The target is a DUF4258 domain-containing protein from unclassified Euryarchaeota.

Target sequence: MLPFDIDEISIDVSKHFRNTWMRKWNWDQFDLREALREAYRVSRLGGMKWEVFVRKHGGKKLVIVYDAQTEEVFVITGAEG

Starting minibinder: QILKYLDDEEQEFLEDVAQEHGIPYPLDPNDPDFKENAERLAKIVLKMYYEVRRMPPSPENERRKRMLKGILFELFYLIVIF

Backbone model:
């Protein structure tokens, strides 16, 4: 279960994630929010860091920073599988 | 090649912050303290970000917010990758 409300959270992405993974997966911001909504596994890596596993045209992993003070999610990087 | 998406102004700002707090800069991936130094910098910049977010809106404050967020993204990337 995501630690935030997917319909209310502000989502921003690193240039690394946009230029590598979003380009490769042909995702826009809507695709990213939908993928997070469909998360099937969520693990806290420590502090503000989270690992989110989603299913969108195959299994994918997102590494995010969730800042509960500002209700912001920063998507840092991703992976296949 | 670390911090590759920071422009000259952002690099200079981060260098000044590091010097103020006794953190080695530029960050060296071969330094055994590399991740700790990146985390220390991120914590400091994050506090600055919270401070600017509390300030009245202005063109200068919005520009500063964008700069700090950009720097935070790059630092978060280092912390996650290394």
């Amino acid at each position: 279960m995501l630690p935030f409300d997917i319909d209310e959270i502000s989502i921003d992405v690193s240039k690394h994630f946009r230029n590598t993974w979003m380009r490769k997966w042909n995702w826009d911001q809507f695709d990213l929010r939908e993928a997070l909504r469909e998360a099937y596994r969520v693990s806290r890596l420590g502090g503000m860091k989270w690992e989110v596993f989603v299913r969108k045209h195959g299994g994918k992993k997102l590494v995010i920073v969730y800042d509960a003070q500002t209700e912001e999610v920063f998507v840092i990087t991703g992976a296949e599988g | 090649q670390i911090l590759k998406y920071l422009d000259d102004e952002e690099q200079e700002f981060l260098e000044d912050v590091a010097q103020e707090h006794g953190i080695p800069y530029p960050l060296d991936p071969n330094d055994p303290d590399f991740k700790e130094n990146a985390e220390r910098l991120a914590k400091i910049v994050l506090k600055m970000y919270y401070e600017v977010r509390r300030m009245p809106p202005s063109p200068e404050n919005e520009r500063r917010k964008r700069m700090l967020k950009g720097i935070l993204f790059e630092l978060f990337y280092l912390i996650v990758i290394f």

None of these binders has been made or tested; all structures and binding effects are computed.

## Round 1

How does phenylalanine in place of binder Leu46 rank against the starting design, our first baseline?

Far below it in predicted binding. Leu46, on helix 2, rests against target Met48, while the variant has no reliable pose. The ring may fit poorly where leucine sits, and it is dropped.

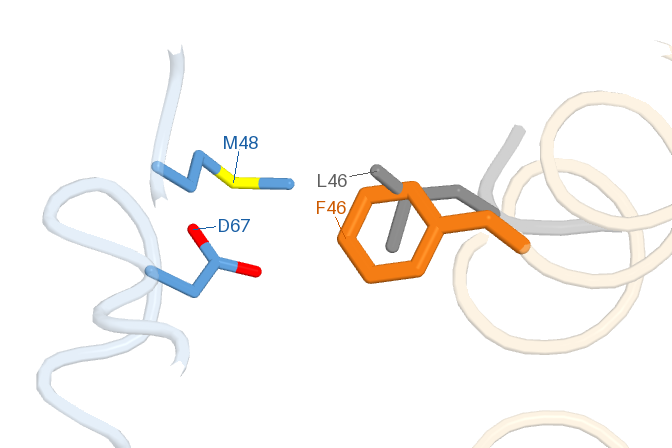
Phenylalanine (orange, new) in place of Leu46 (gray, old), with target Met48 and Asp67 (blue). These views use one predicted model apiece and draw its polar contacts as dashes; a bond that most other predictions lack is treated as absent in the text.

## Round 2

Is binding gained or reduced with threonine in place of Tyr5 and histidine in place of Tyr49?

Reduced, by prediction, so the baseline stays. Binder Tyr5, in a loop, touches target Lys15 and His16 and hydrogen-bonds to Asn19, while Tyr49, on helix 2, bonds to target Glu72. Neither replacement holds a steady contact, perhaps for lack of reach, and the binder shifts.

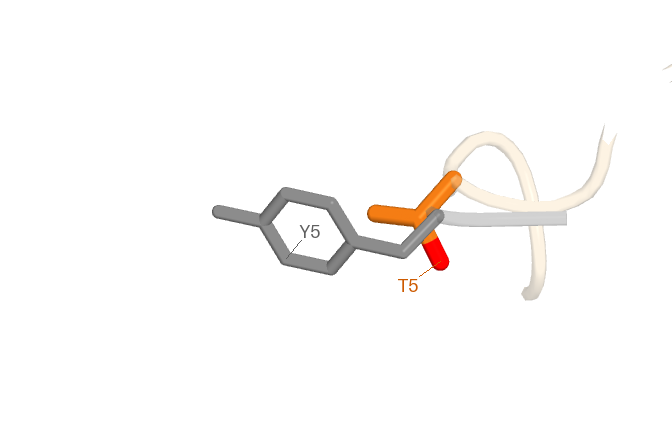
Threonine in place of Tyr5, with the old binder overlaid on the new pose.

## Round 3

Would tyrosine in place of Phe76 hurt how the binder sticks?

No, it is predicted to help, and it joins the baseline. Either ring reaches from helix 3 to target Val65, Phe74 and Ile76, a hydrophobic strand surface suited to aromatics. Those unchanged contacts don't explain the gain, though binder Lys35 no longer sits near target Lys49, possibly easing repulsion.

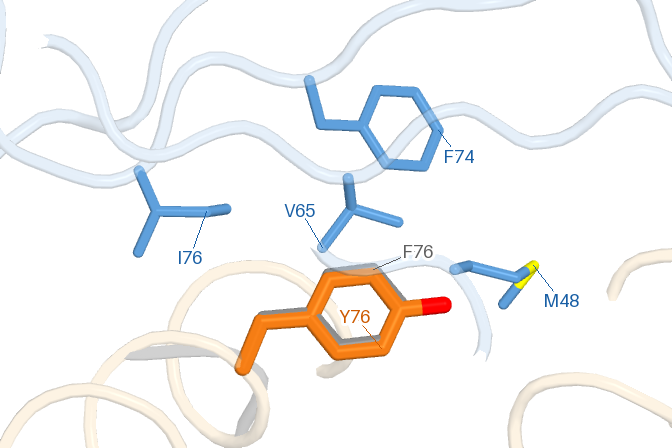
Tyrosine in place of Phe76, with target Met48, Val65, Phe74 and Ile76.

## Round 4

With glutamate in place of Tyr5 and arginine in place of Leu46, is binding tighter, looser or the same?

Looser, as modelled, and neither is kept. Binder Glu5 retains target Lys15 but loses His16 and Asn19, while Arg46 leans on target Met48. The missing ring may matter, but the two effects cannot be separated.

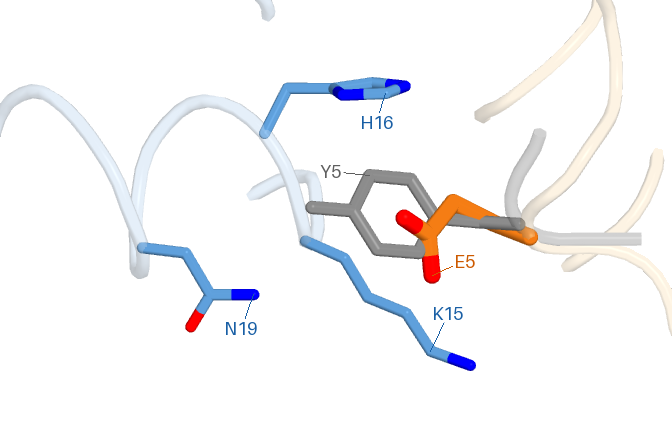
Glutamate in place of Tyr5, with target Lys15, His16 and Asn19.

## Round 5

What is the verdict on serines in place of Tyr5, Tyr50 and Arg53?

Unfavorable: much weaker predicted binding and no dependable pose. In the baseline, which stands, helix 2's Tyr50 hydrogen-bonds to target Asp67, and Arg53 forms a salt bridge with target Glu72. Serine is probably too short for these roles, or for Tyr5's.

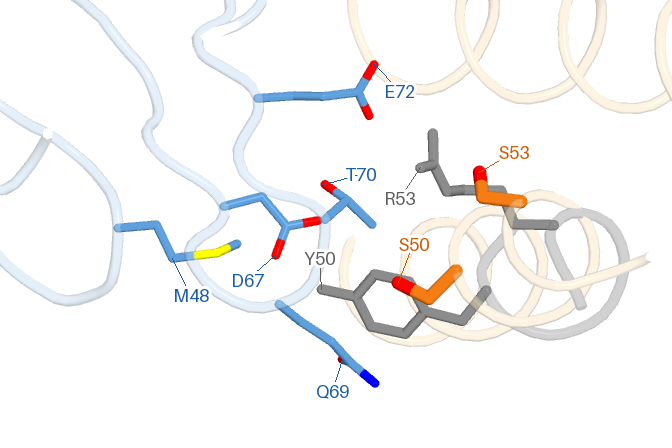
Serines in place of Tyr50 and Arg53, with target Asp67, Gln69, Thr70 and Glu72.

## Round 6

Where does a variant rank with phenylalanine in place of Tyr5, tryptophan in place of Tyr49 and lysine in place of Glu74?

Far below the baseline in predicted binding, with its placement uncertain, so it is discarded. The original residues hydrogen-bond to target Asn19, Glu72 and His16, respectively. Removing both hydroxyls and reversing a helix 3 charge could disrupt those bonds.

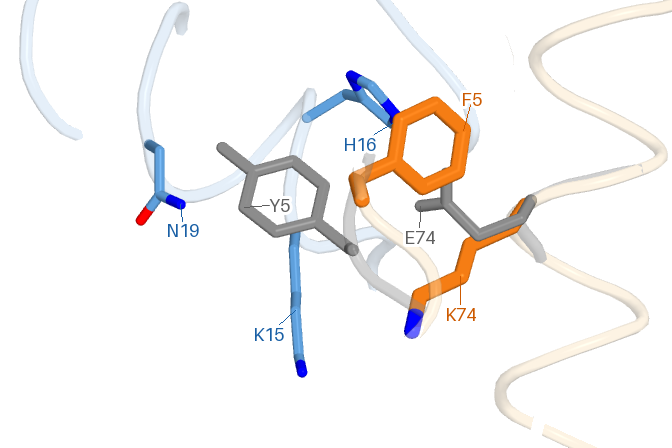
Phenylalanine in place of Tyr5 and lysine in place of Glu74, overlaid on the earlier pose, with target Lys15, His16 and Asn19.

## Round 7

Is binding gained or reduced with serine in place of Leu46?

Greatly reduced in the prediction, which finds no convincing pose, so leucine stays. In the baseline it only grazes target Met48 and Asp67, too little to explain the loss. Since phenylalanine also fares badly, leucine's particular shape may help seat helix 2.

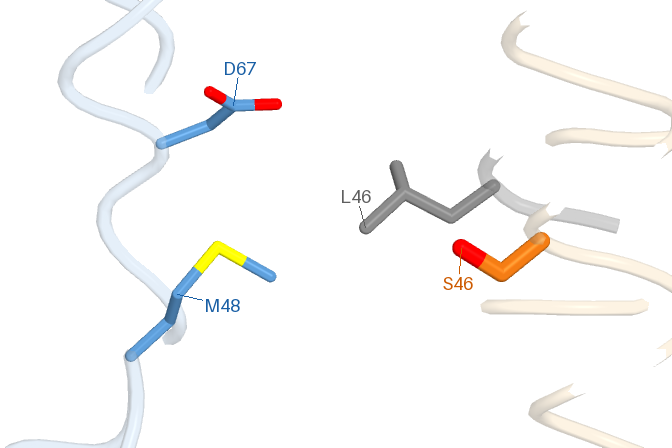
Serine in place of Leu46, with target Met48 and Asp67.

## Round 8

Would tyrosine in place of His21, arginine in place of Tyr50 and methionine in place of Phe73 hurt binding?

No, together they are expected to help, and they become the baseline. Binder Arg50 turns a hydrogen bond with target Asp67 into a salt bridge and bonds to Gln69. Flexible Met73, on helix 3, keeps the ring's contacts with target Asp12, Val13, Ser14, Phe74 and Ile76. On helix 1, position 21 stays off the interface, while Glu10 gains a salt bridge to target Lys15. No single change can claim the credit.

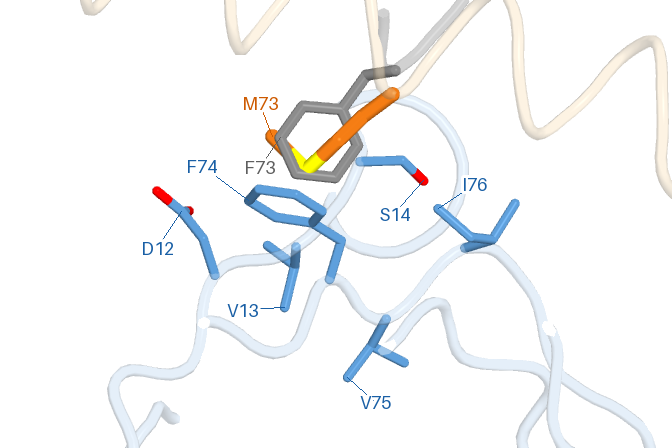
Methionine in place of Phe73, with target Asp12, Val13, Ser14, Phe74 and Ile76.

## Round 9

Do glutamine in place of Lys69 and phenylalanine in place of Tyr77 make binding tighter, looser or the same?

About the same, as computed, so the baseline holds. On helix 3, binder Gln69 still touches target Phe74 but gives up the salt bridge to Asp12. Binder Phe77 keeps target His16, Ile76 and Thr77, suggesting that the ring matters more than the hydroxyl.

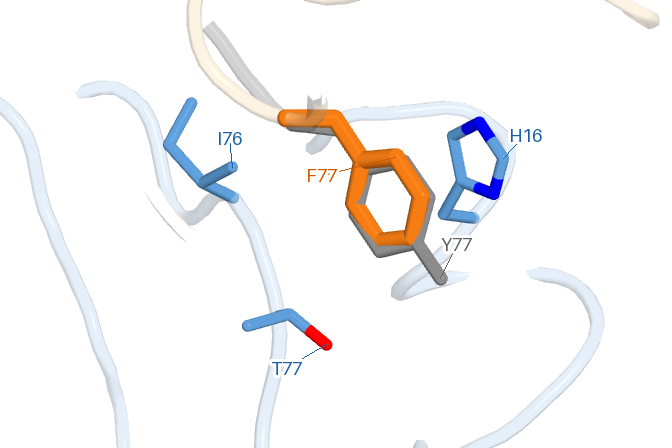
Phenylalanine in place of Tyr77, with target His16, Ile76 and Thr77.

## Round 10

What is the verdict on glutamine in place of Arg66 and tryptophan in place of Tyr76?

Favorable: stronger predicted binding, and both carry forward. Position 66, on helix 3, has no lasting target contact either way. Binder Tyr76 by now touches only target Val65 and Ile76, and tryptophan adds Phe74. Broader hydrophobic coverage is a plausible cause, though not isolated.

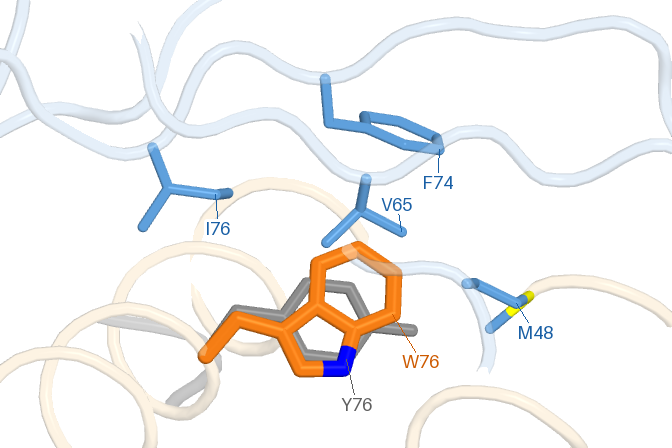
Tryptophan in place of Tyr76, with target Met48, Val65, Phe74 and Ile76.

## Round 11

How does lysine in place of Arg53, with proline in place of Tyr77, rank against the baseline?

Far below it in modelled binding, so both are dropped. Binder Lys53 stays positive yet loses the salt bridge to target Glu72 and the bond to Thr70's backbone. Pro77 retains only target Ile76 and may distort helix 3.

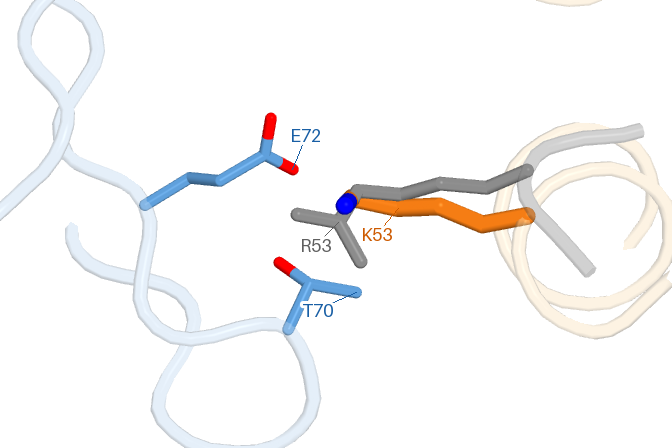
Lysine in place of Arg53, with target Thr70 and Glu72.

## Round 12

Is binding gained or reduced with phenylalanine in place of Leu6, serine in place of Glu10 and glutamate in place of Tyr77?

Sharply reduced, by prediction, and none is kept. Binder positions 6 and 10 lose a light touch and a salt bridge, respectively, with target Lys15. Glu77 hydrogen-bonds to target His16 but leaves Ile76 and Thr77. Binder Tyr5 also lets go of target Lys15 and His16.

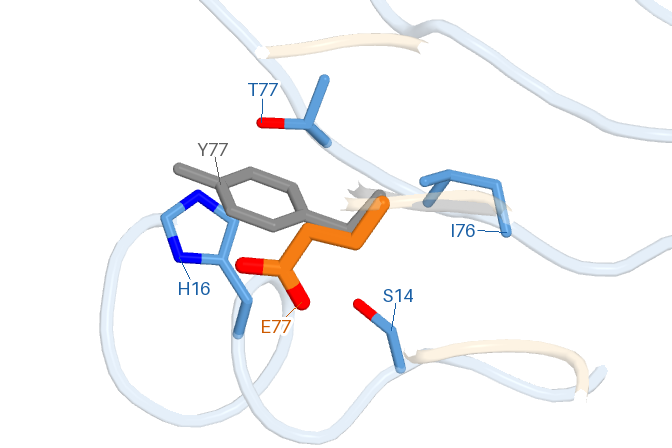
Glutamate in place of Tyr77, with target Ser14, His16, Ile76 and Thr77.

## Round 13

Would isoleucine in place of Arg53, glutamate in place of Lys69 and tyrosine in place of Glu74 hurt binding?

Yes, they are predicted to hurt badly, leaving no trustworthy pose. In the baseline, which remains, Arg53 and Lys69 pair with target Glu72 and Asp12, and Glu74 bonds to the backbone of target Lys15 and His16. The variant probably forfeits both salt bridges and sets acid against acid.

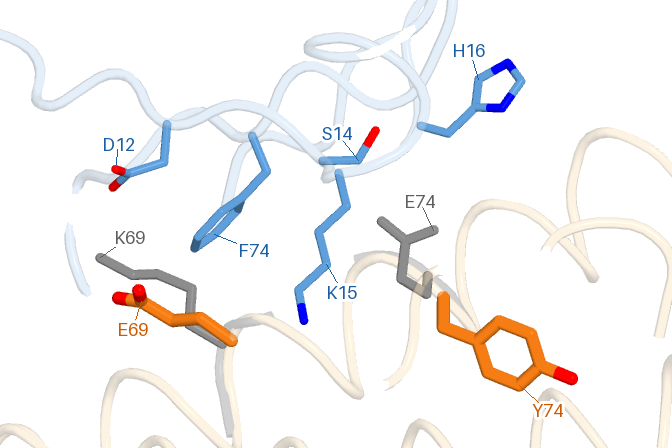
Tyrosine in place of Glu74 and glutamate in place of Lys69, overlaid on the earlier pose, with target Asp12, Lys15, His16 and Phe74.

## Round 14

Is binding tighter, looser or the same with glutamate in place of Asp16?

Much the same, as computed. Neither acid engages the target from this helix 1 position, and the baseline keeps aspartate.

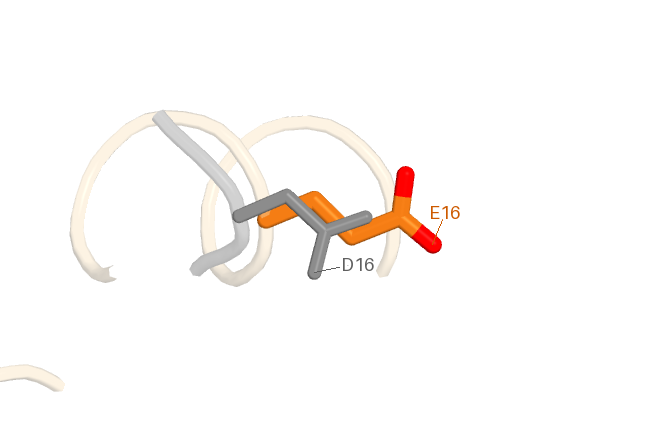
Glutamate in place of binder Asp16.

## Round 15

What is the verdict on phenylalanine in place of Leu46 and glutamines in place of Arg50 and Glu74?

Unfavorable: far weaker predicted binding, so the baseline stands. Binder Phe46 settles against target Met48 and Asp67, but neutral Gln50 loses the salt bridge to target Asp67, and Gln74 loses its backbone partners. Extra packing apparently cannot offset the lost polar contacts.

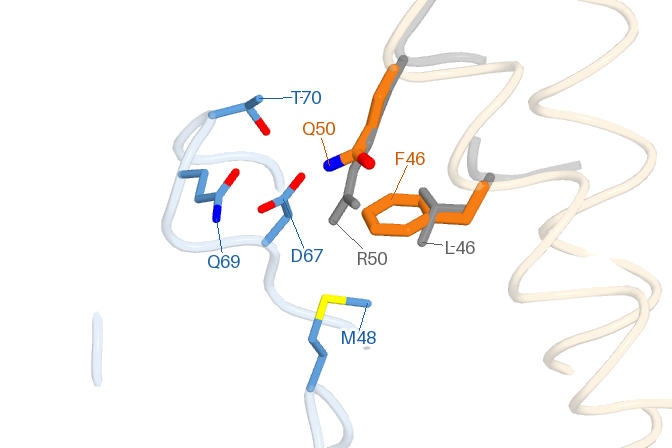
Glutamine in place of Arg50 and phenylalanine in place of Leu46, with target Met48, Asp67, Gln69 and Thr70.

## Round 16

How does lysine in place of the binder's Met48 rank?

About level with the baseline in predicted binding, and it is not adopted. Neither side chain holds the target from this helix 2 position. Binder Arg53 loses its bond to target Thr70's backbone, at no evident cost.

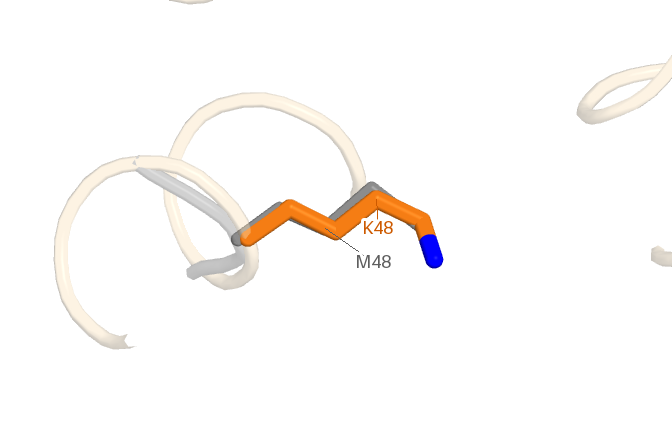
Lysine in place of binder Met48.

## Round 17

Is binding gained or reduced with glutamate in place of Leu6 and glycine in place of Met73?

Heavily reduced, as modelled, so neither stays. In the binder's loop, Glu6 gains a salt bridge to target Lys15, but Tyr5 loses target Lys15 and His16. Gly73 merely brushes target Ser14, probably leaving a gap and loosening helix 3.

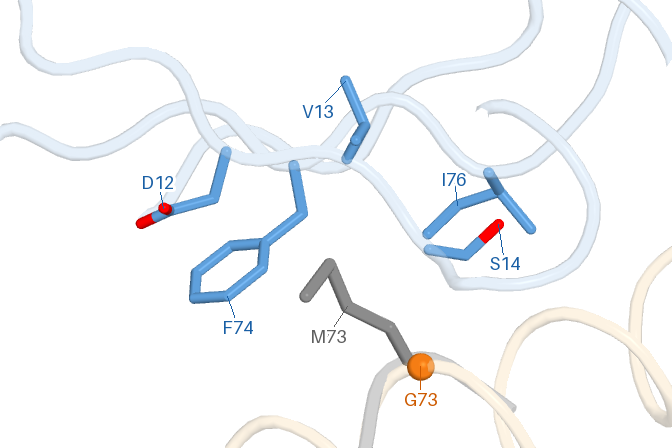
Glycine in place of Met73, with target Asp12, Val13, Ser14, Phe74 and Ile76.

## Round 18

Would phenylalanine in place of Leu46 and tryptophan in place of Met73 hurt binding?

Yes, the predicted loss is large, and both are dropped. Binder Phe46 reaches target Met48, Asp67 and Phe74, while Trp73 loses target Ile76 and Glu10 loses its salt bridge. Phe46 alone is damaging in round 1, so tryptophan's share is unclear.

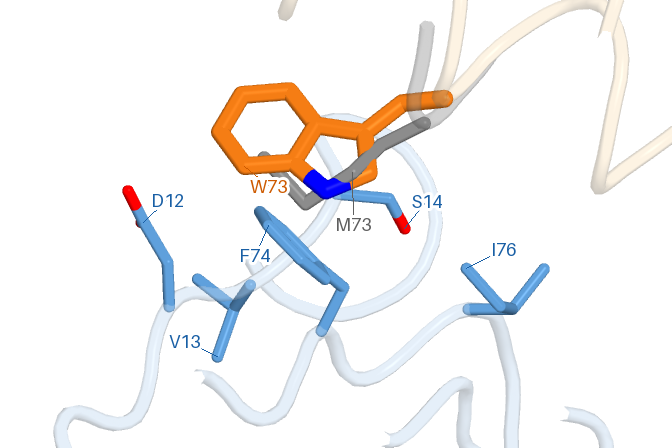
Tryptophan in place of Met73, with target Asp12, Val13, Ser14, Phe74 and Ile76.

## What the predictions favor

The best design comes from round 10, with a confidently modelled interface and far better predicted binding than the start. Its changes are Tyr21, Arg50, Gln66, Met73 and Trp76.

Final sequence: QILKYLDDEEQEFLEDVAQEYGIPYPLDPNDPDFKENAERLAKIVLKMYREVRRMPPSPENERRKQMLKGILMELWYLIVIF

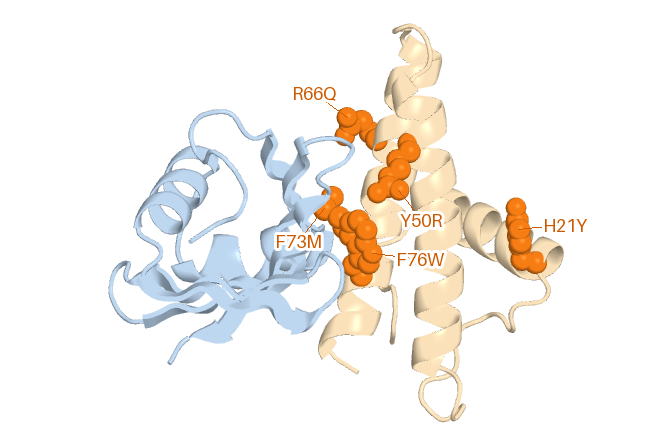
The final complex, with the target pale blue, the binder pale orange and changed side chains as orange spheres.

The predictions favor a hydrophobic helix 3 face against the target's strands: a large aromatic at binder position 76, methionine or phenylalanine at 73, and a ring at 77.

Around this face, they favor complementary charges, with binder Arg50 and Arg53 meeting target Asp67 and Glu72, and binder Glu10 meeting target Lys15. Binder Lys69's salt bridge appears more dispensable. Binder Tyr5, Tyr49 and Glu74 supply hydrogen bonds, and position 46 does best as leucine.

They disfavor phenylalanine or serine at 46. With less certainty, because the changes come in groups, they also disfavor small residues at 5, 50, 53 or 73, glutamate at 69, and proline or glutamate at 77.